Student: The target is a cysteine dioxygenase family protein from Micromonospora.

Target sequence: MISDLTPAMSRLISTIDESIAGRAASTDGAAADVANVLGSFLPHGGLLTAAQSAPDPQRYRQHLIYGDPGGAFSIASLVWLPGQSTPIHDHVCWCVVGVLKGWEHETRFITDANGANPVPVSNSINTEGSTSVASPPVDVHQVANRSGDTAISLHIYGCDLQALKTSIRRVYDPPRGHA

Starting minibinder: GFFINPVLYKNYTDEELEKMLKEVFDFGKKLIKEEGDEDDVIELKIRLKNGKIEEKDFKNFEDFKKYVKEKVKEQ

A model of the two together, with the target as the first chain:
């Protein structure tokens, strides 16, 4: 859902537009620039409305905030109650994540040549103000709220999420024993 | 590793900050134990005021807490 923009969100959007002006939005350079921009905004707060921060008790909740008219990027907030997680997945485009509240556990995976049998290769604990980038083709991950409190992050995608409806390319079966 | 931007925590009370740090550290130790490597370290990545990322390893919570609190005060 596209919703009202706070003044801070409007400034973030304008800064992202300027940062990627004149270059292909799909490049890894664009993702890195967007991550730097997002990181500079996180300390100041005021990015989300209450509606954009609302959880769903049944599963993690995504709120679509903005879609660039030219399709260059999209912004969503993601809200996790304790214990909620994404599936293991990869993406159709790069994703920049910035944590607004609480912390998130991110597991990164590698897959075999056919894109099957994900094997965990790293764990990150991303706290407020941190940013991370997941860019194809090395972007298989799972994100979970392993804390006792609500976690909220902002996700910026290098694609038109309004048209695509999801940034997820493929969902993977978990390996045996994966937590 | 842990990713912390200390600027966001300068307005936290000591109790709020310690609670978050303890929760994060305990979770990290749980992950290491589940992987069967209890001698491994908790790697911290922290964003400095100049934008650079500093990395430091910790084996115990008190050293971890002290270091993070020092970096928060430096903001």
């Amino acid at each position: 859902m596209i919703s009202d923009l706070t003044p801070a969100m409007s400034r973030l959007i304008s800064t992202i537009d300027e940062s990627i002006a004149g270059r292909a939005a799909s490049t890894d350079g664009a993702a890195a620039d967007v991550a730097n921009v997002l990181g500079s905004f996180l300390p100041h707060g005021g990015l989300l409305t209450a509606a954009q921060s609302a959880p769903d008790p049944q599963r993690y909740r995504q709120h679509l905030i903005y879609g660039d008219p030219g399709g260059a990027f999209s912004i969503a907030s993601l809200v996790w109650l304790p214990g909620q997680s994404t599936p293991i997945h990869d993406h159709v485009c790069w994703c920049v994540v910035g944590v607004l509240k609480g912390w998130e556990h991110e597991t990164r995976f590698i897959t075999d040549a056919n894109g099957a049998n994900p094997v965990p290769v790293s764990n990150s604990i991303n706290t407020e103000g941190s940013t991370s980038v997941a860019s194809p083709p090395v972007d298989v991950h799972q994100v979970a709220n392993r804390s006792g409190d609500t976690a909220i992050s902002l996700h910026i995608y290098g694609c038109d999420l309004q048209a695509l409806k999801t940034s997820i390319r493929r969902v993977y079966d978990p390996p045996r024993g994966h937590a | 590793g842990f990713f912390i931007n200390p600027v966001l925590y300068k307005n936290y009370t000591d109790e709020e900050l310690e609670k978050m740090l303890k929760e994060v550290f305990d979770f990290g130790k749980k992950l290491i134990k589940e992987e069967g490597d209890e001698d491994d370290v908790i790697e911290l990545k922290i964003r400095l005021k100049n934008g650079k990322i500093e990395e430091k390893d910790f084996k115990n919570f008190e050293d971890f807490k002290k270091y993070v609190k020092e970096k928060v005060k430096e903001q």

The structures and binding effects here are model predictions, so experiments might show something different.

In the first trial, what does F2Y do to the binder?

Tutor: It is predicted to weaken binding. Phe2, in the binder's first strand, rests against the target's Ile125, and with tyrosine the complex can no longer be placed reliably. The added hydroxyl may sit poorly beside that nonpolar side chain.

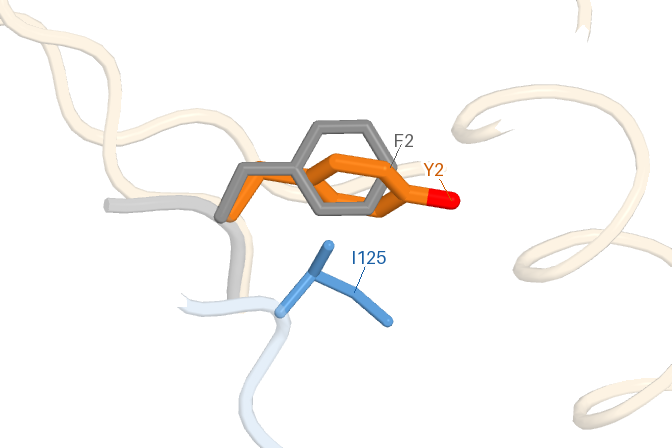
F2Y beside the target's Ile125, with the old side chain gray, the new one orange and target residues blue. These views use one predicted model apiece and draw its polar contacts as dashes; the text goes by what most predictions agree on, which may be fewer bonds.

Student: What about Y9D+E23I+F27N?

Tutor: The modelled interaction gets much weaker, and no dependable pose emerges. Originally, the binder's loop residue Tyr9 hydrogen-bonds to the target's Thr127 and the backbone of Glu128. In the binder's first helix, Glu23 hydrogen-bonds to the target's Trp103, while Phe27 covers Trp103, His105, Ile125 and Arg146. All three change chemical character at once, so the blame cannot be divided.

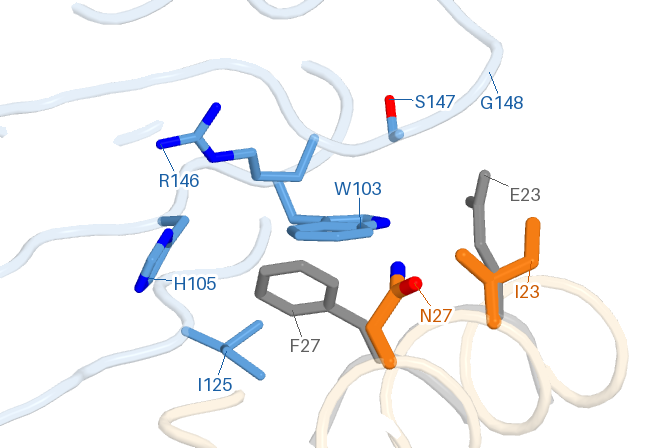
E23I and F27N laid onto the earlier pose, with the target's Trp103, His105, Ile125 and Arg146.

Student: And F3Y, in the binder's strand?

Tutor: It scores about level with the running best, still the starting design. Either ring lies against the target's Ser124. The backbone pairing with the target's Ile125 survives, while the bonds to Thr127 drop out. The hydroxyl seems tolerated without adding anything.

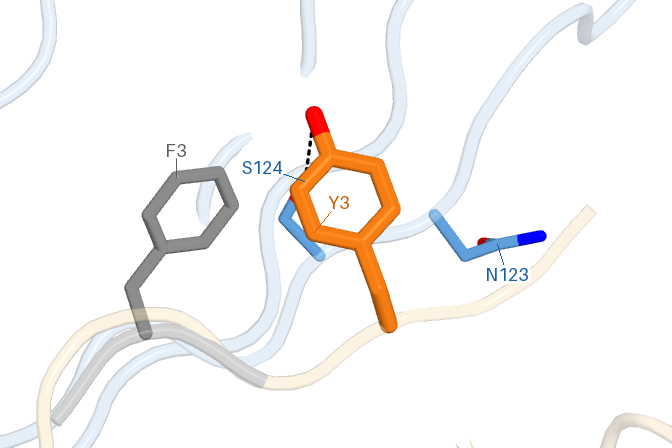
F3Y near the target's Asn123 and Ser124, with the old binder laid onto the new pose.

Student: How does Y12E fare?

Tutor: This variant is expected to be a weaker binder. The binder's loop residue Tyr12 hydrogen-bonds to the target's Glu128, and with glutamate there the pose becomes uncertain. Replacing a hydrogen-bond donor with a negative charge beside another acid plausibly causes repulsion.

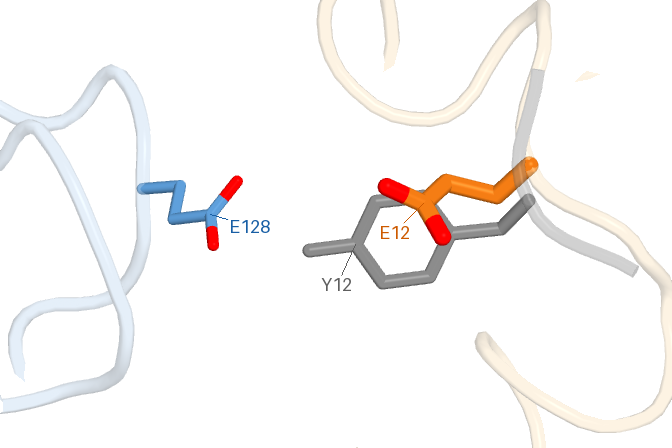
Y12E with the target's Glu128.

Student: What happens with E23K?

Tutor: It scores far below the running best. The binder's Glu23 touches the target's Trp103 and Ser147 and hydrogen-bonds to Trp103 and the Gly148 backbone, but it also lies near the like-charged Asp149. Lysine might seem a remedy, yet it yields no reliable pose. It cannot accept a hydrogen bond from the tryptophan's ring NH, which may matter more than the charge.

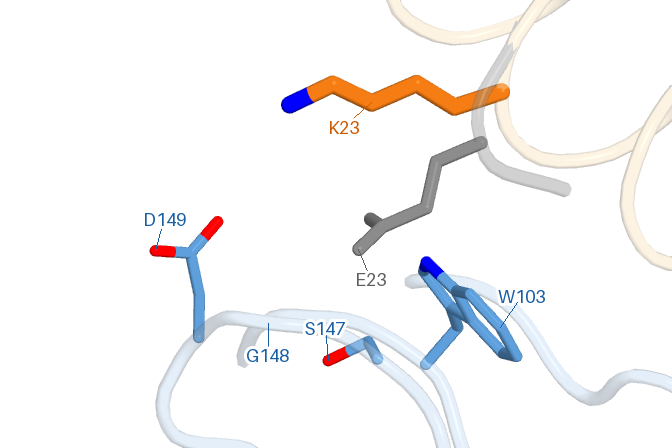
E23K with the target's Trp103, Ser147, Gly148 and Asp149.

Student: What comes of G1M+F3Y+L8A?

Tutor: The modelled interaction gets much stronger, and this becomes the running best. The contacts change too little to explain why. The binder's Met1 keeps glycine's backbone bonds to the target's Asn123 and Ile125, and Tyr3 keeps those to Ile125 and Thr127. In the binder's loop, Ala8 still touches the target's Pro43 and Glu128 but loses Gly129, while Tyr12 now leans on Glu128. Methionine favors a strand more than glycine does, which might help, but neither G1M nor L8A is isolated.

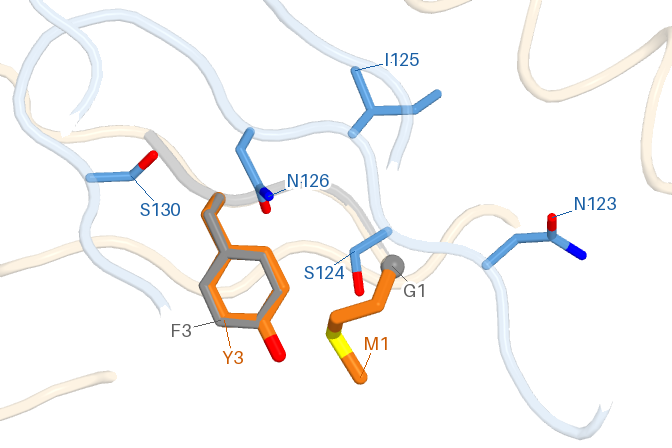
G1M and F3Y beside the target's Asn123, Ser124, Ile125, Asn126 and Ser130.

Student: On that design, what does I4L+V24M+F27T do?

Tutor: It is predicted to weaken binding greatly. The binder's Leu4 only grazes the target's Thr127, as isoleucine does. In the helix, Met24 keeps valine's contacts with the target's Trp103 and Ile125 and adds Thr127, while Thr27 loses His105. The binder's Glu23 also loses its hydrogen bond to Trp103, and its Leu31 leaves Asn123. The helix may be seated less well, though no single substitution can be blamed.

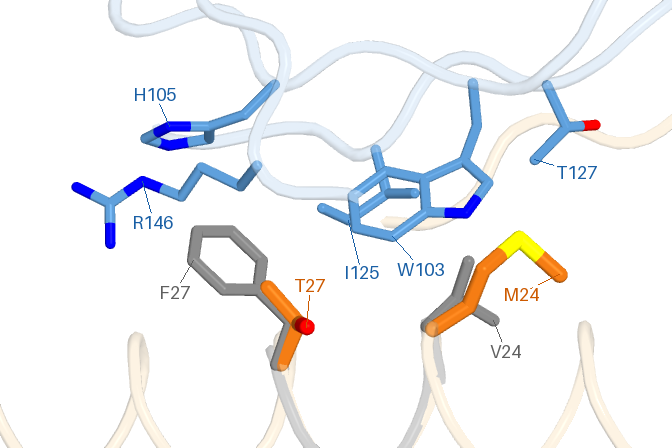
V24M and F27T with the target's Trp103, His105, Ile125, Thr127 and Arg146.

Student: What about P6L?

Tutor: It scores above the running best and takes its place. The binder's Pro6 has no lasting target contact, and leucine merely brushes the target's Thr127, but the pose shifts. The binder's Phe2 now meets the target's Asn123, and Ile4 meets Ile125. Its Tyr3 gains backbone pairing with Asn123 and gives up Thr127, while Met1 lets go of Ile125. Proline lacks a backbone NH and fits strands poorly, so removing it may let the strand settle into a better alignment.

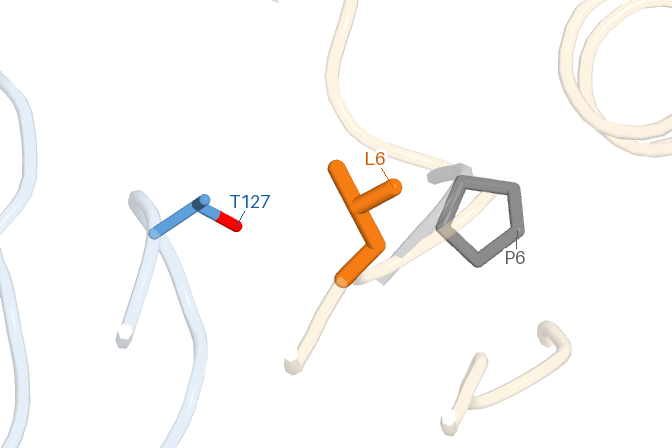
P6L near the target's Thr127, with the old binder laid onto the new pose.

Student: And V7P+K19Q+E23G?

Tutor: That is expected to be a much weaker binder. The binder's Lys19 forms a salt bridge with the target's Asp149, which glutamine hardly reaches. Gly23 has no side chain to hydrogen-bond with the target's Trp103. In the strand, Pro7 touches the target's Thr127, where valine touches Gly129. New contacts from the binder's loop to the target's Leu42 and Gly129 evidently do not compensate. The lost polar bonds or the proline could each contribute.

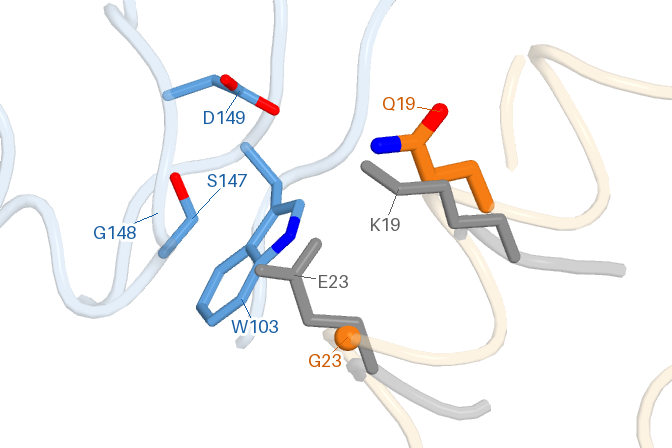
K19Q and E23G with the target's Trp103, Ser147, Gly148 and Asp149.

Student: How does L31D compare?

Tutor: The modelled interaction is essentially unchanged, so Leu31 stays. That binder helix residue lies against the target's His105 and Asn123. Aspartate trades this packing for a hydrogen bond to Asn123, while the binder's Glu35 loses its own bond to that residue. The exchange looks roughly even, suggesting that this position need not be nonpolar.

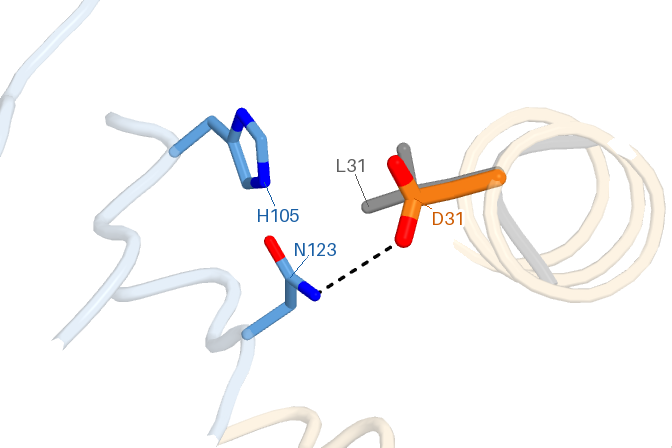
L31D with the target's His105 and Asn123.

Student: What does G28N do in the same helix?

Tutor: It is predicted to weaken binding sharply. The binder's Gly28 makes only glancing contact with the target's Ile125. Asparagine touches and hydrogen-bonds to the target's Asn123, but the binder's Leu31 loses His105. Glycine probably lets the helix lie close, so a side chain here may cost more in fit than its hydrogen bond returns.

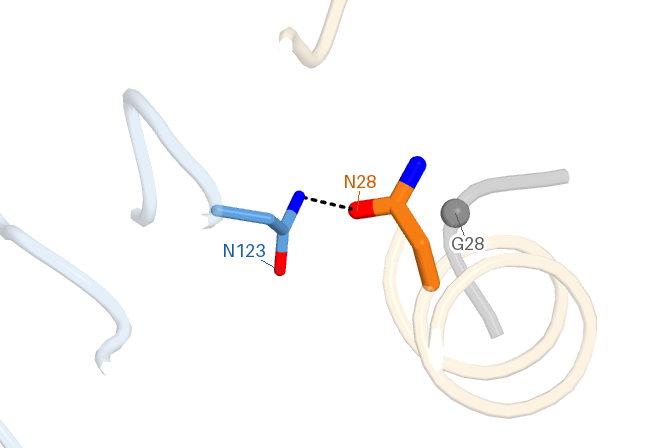
G28N beside the target's Asn123, with the old binder laid onto the new pose.

Student: And F27L?

Tutor: It scores on a par with the running best and is not kept. The binder's Leu27 retains the target's Trp103 and Arg146 but loses His105 and Ile125, and its Leu31 slips off Asn123. An aromatic ring appears unnecessary, perhaps because leucine still offers the tryptophan a sizeable nonpolar surface.

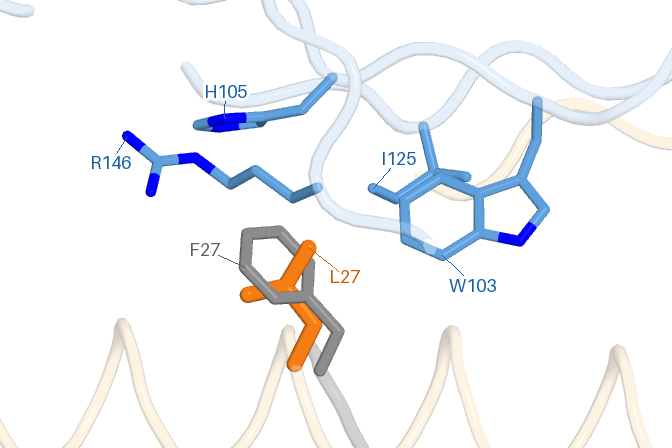
F27L with the target's Trp103, His105, Ile125 and Arg146.

Student: What happens with E23L?

Tutor: The modelled interaction gets weaker. The binder's Leu23 holds no consistent contact with the target, so glutamate's hydrogen bonds to Trp103 and Gly148 are gone, along with its packing. Although tryptophan is largely nonpolar, this position seems to need a polar partner for it.

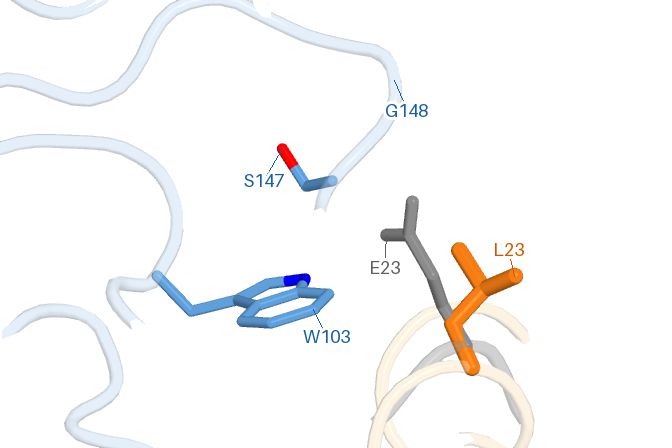
E23L with the target's Trp103, Ser147 and Gly148.

Student: What about E35D?

Tutor: Predicted binding holds about steady, and the running best stands. Glu35, further along the binder's helix, hydrogen-bonds to the target's Asn123, which the shorter aspartate scarcely reaches. That bond apparently contributes little.

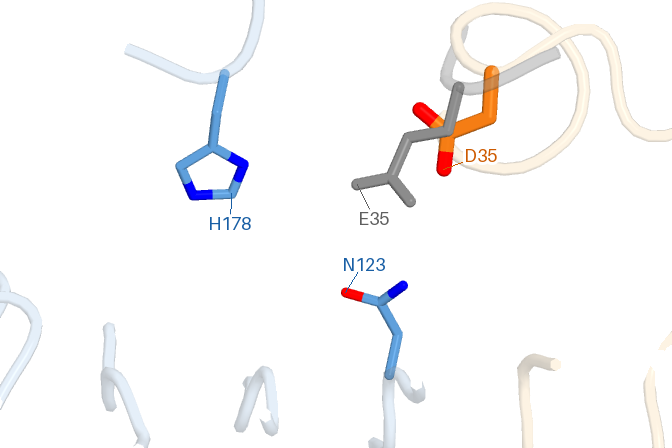
E35D with the target's Asn123 and His178.

Student: How does E23Q fare?

Tutor: It is expected to bind about as well, so Glu23 remains. The binder's Gln23 still touches and hydrogen-bonds to the target's Trp103. It loses Ser147 and Gly148, but also the like-charge pairing with Asp149. Since lysine and leucine both score lower here, the likely requirement is an oxygen that can accept the tryptophan's hydrogen bond, charged or not.

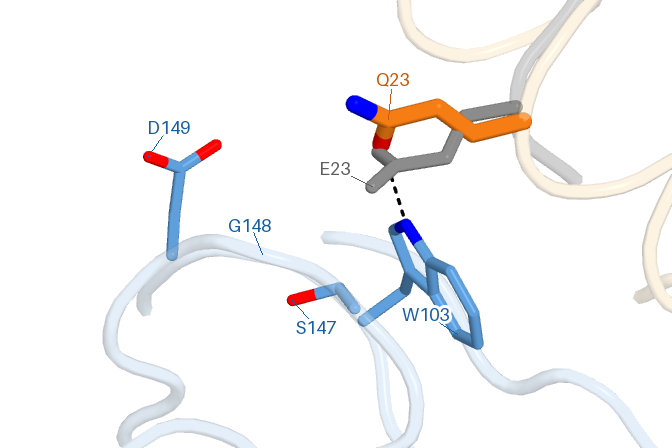
E23Q with the target's Trp103, Ser147, Gly148 and Asp149.

Student: What does F2Y do on the current running best?

Tutor: Here it is predicted to strengthen binding, and it is carried forward. Both phenylalanine and tyrosine lie against the target's Asn123, with no new hydrogen bond to explain the gain. In the starting design, where this substitution scores lower, the binder's ring faces Ile125 instead. The more polar neighbor after the strand's shift may suit tyrosine better.

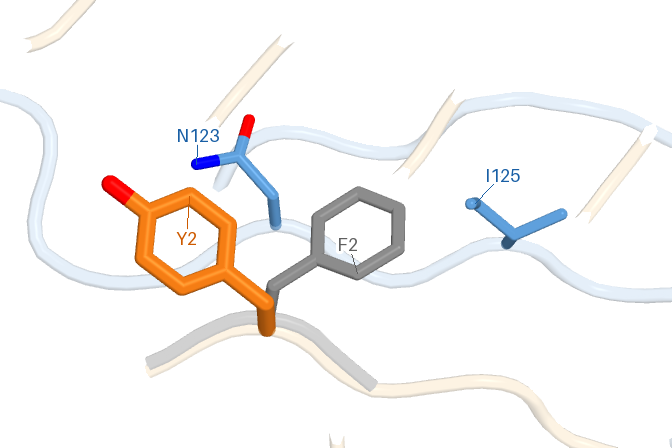
F2Y with the target's Asn123 and Ile125.

Student: And N5V?

Tutor: It scores much the same as the running best and is not adopted. The binder's Val5 keeps asparagine's backbone bonds to the target's Ile125 and Thr127, and exchanges a hydrogen bond to Asn126 for contact with Ser130. The binder's Glu35 also loses its bond to Asn123. Backbone pairing seems to be the main job of position 5.

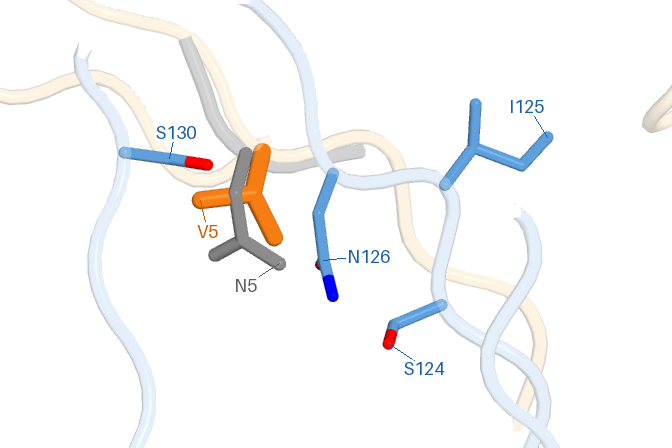
N5V with the target's Ser124, Ile125, Asn126 and Ser130.

Student: Which design is best overall?

Tutor: The one carrying G1M+F2Y+F3Y+P6L+L8A. It is expected to be a much stronger binder than the starting design, and its interface is predicted with confidence.

Final sequence: MYYINLVAYKNYTDEELEKMLKEVFDFGKKLIKEEGDEDDVIELKIRLKNGKIEEKDFKNFEDFKKYVKEKVKEQ

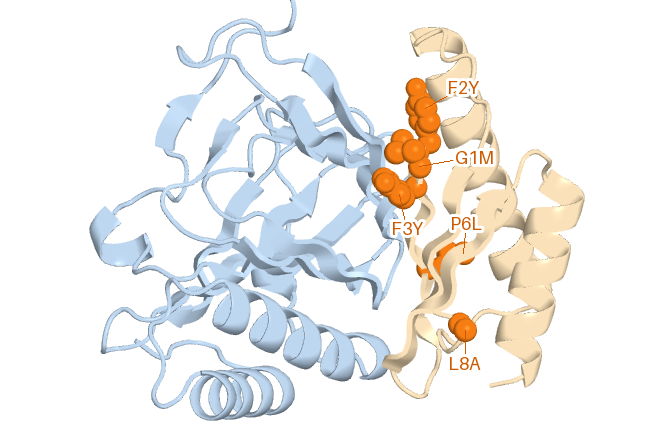
The final complex, with the target pale blue, the binder pale orange and side chains that differ from the start as orange spheres.

Student: What does this target want from a binder?

Tutor: The predictions favor a strand and a helix working together. Binder positions 1, 3 and 5 pair through their backbones with the target's Asn123, Ile125 and Thr127. They favor leucine over proline at 6, and tyrosine at 2 when it faces Asn123. Met1, Tyr3 and Ala8 are favored as a group.

In the binder's helix, the predictions favor glutamate or glutamine at 23 to hydrogen-bond with the target's Trp103, and phenylalanine or leucine at 27 to cover it. Val24 lies against the target's Trp103 and Ile125, though it is never changed alone. Position 28 appears to need glycine's small size, while 31 and 35 both tolerate aspartate.

They disfavor lysine or leucine at 23, asparagine at 28 and, at least in the starting pose, an acid at 12 beside the target's Glu128.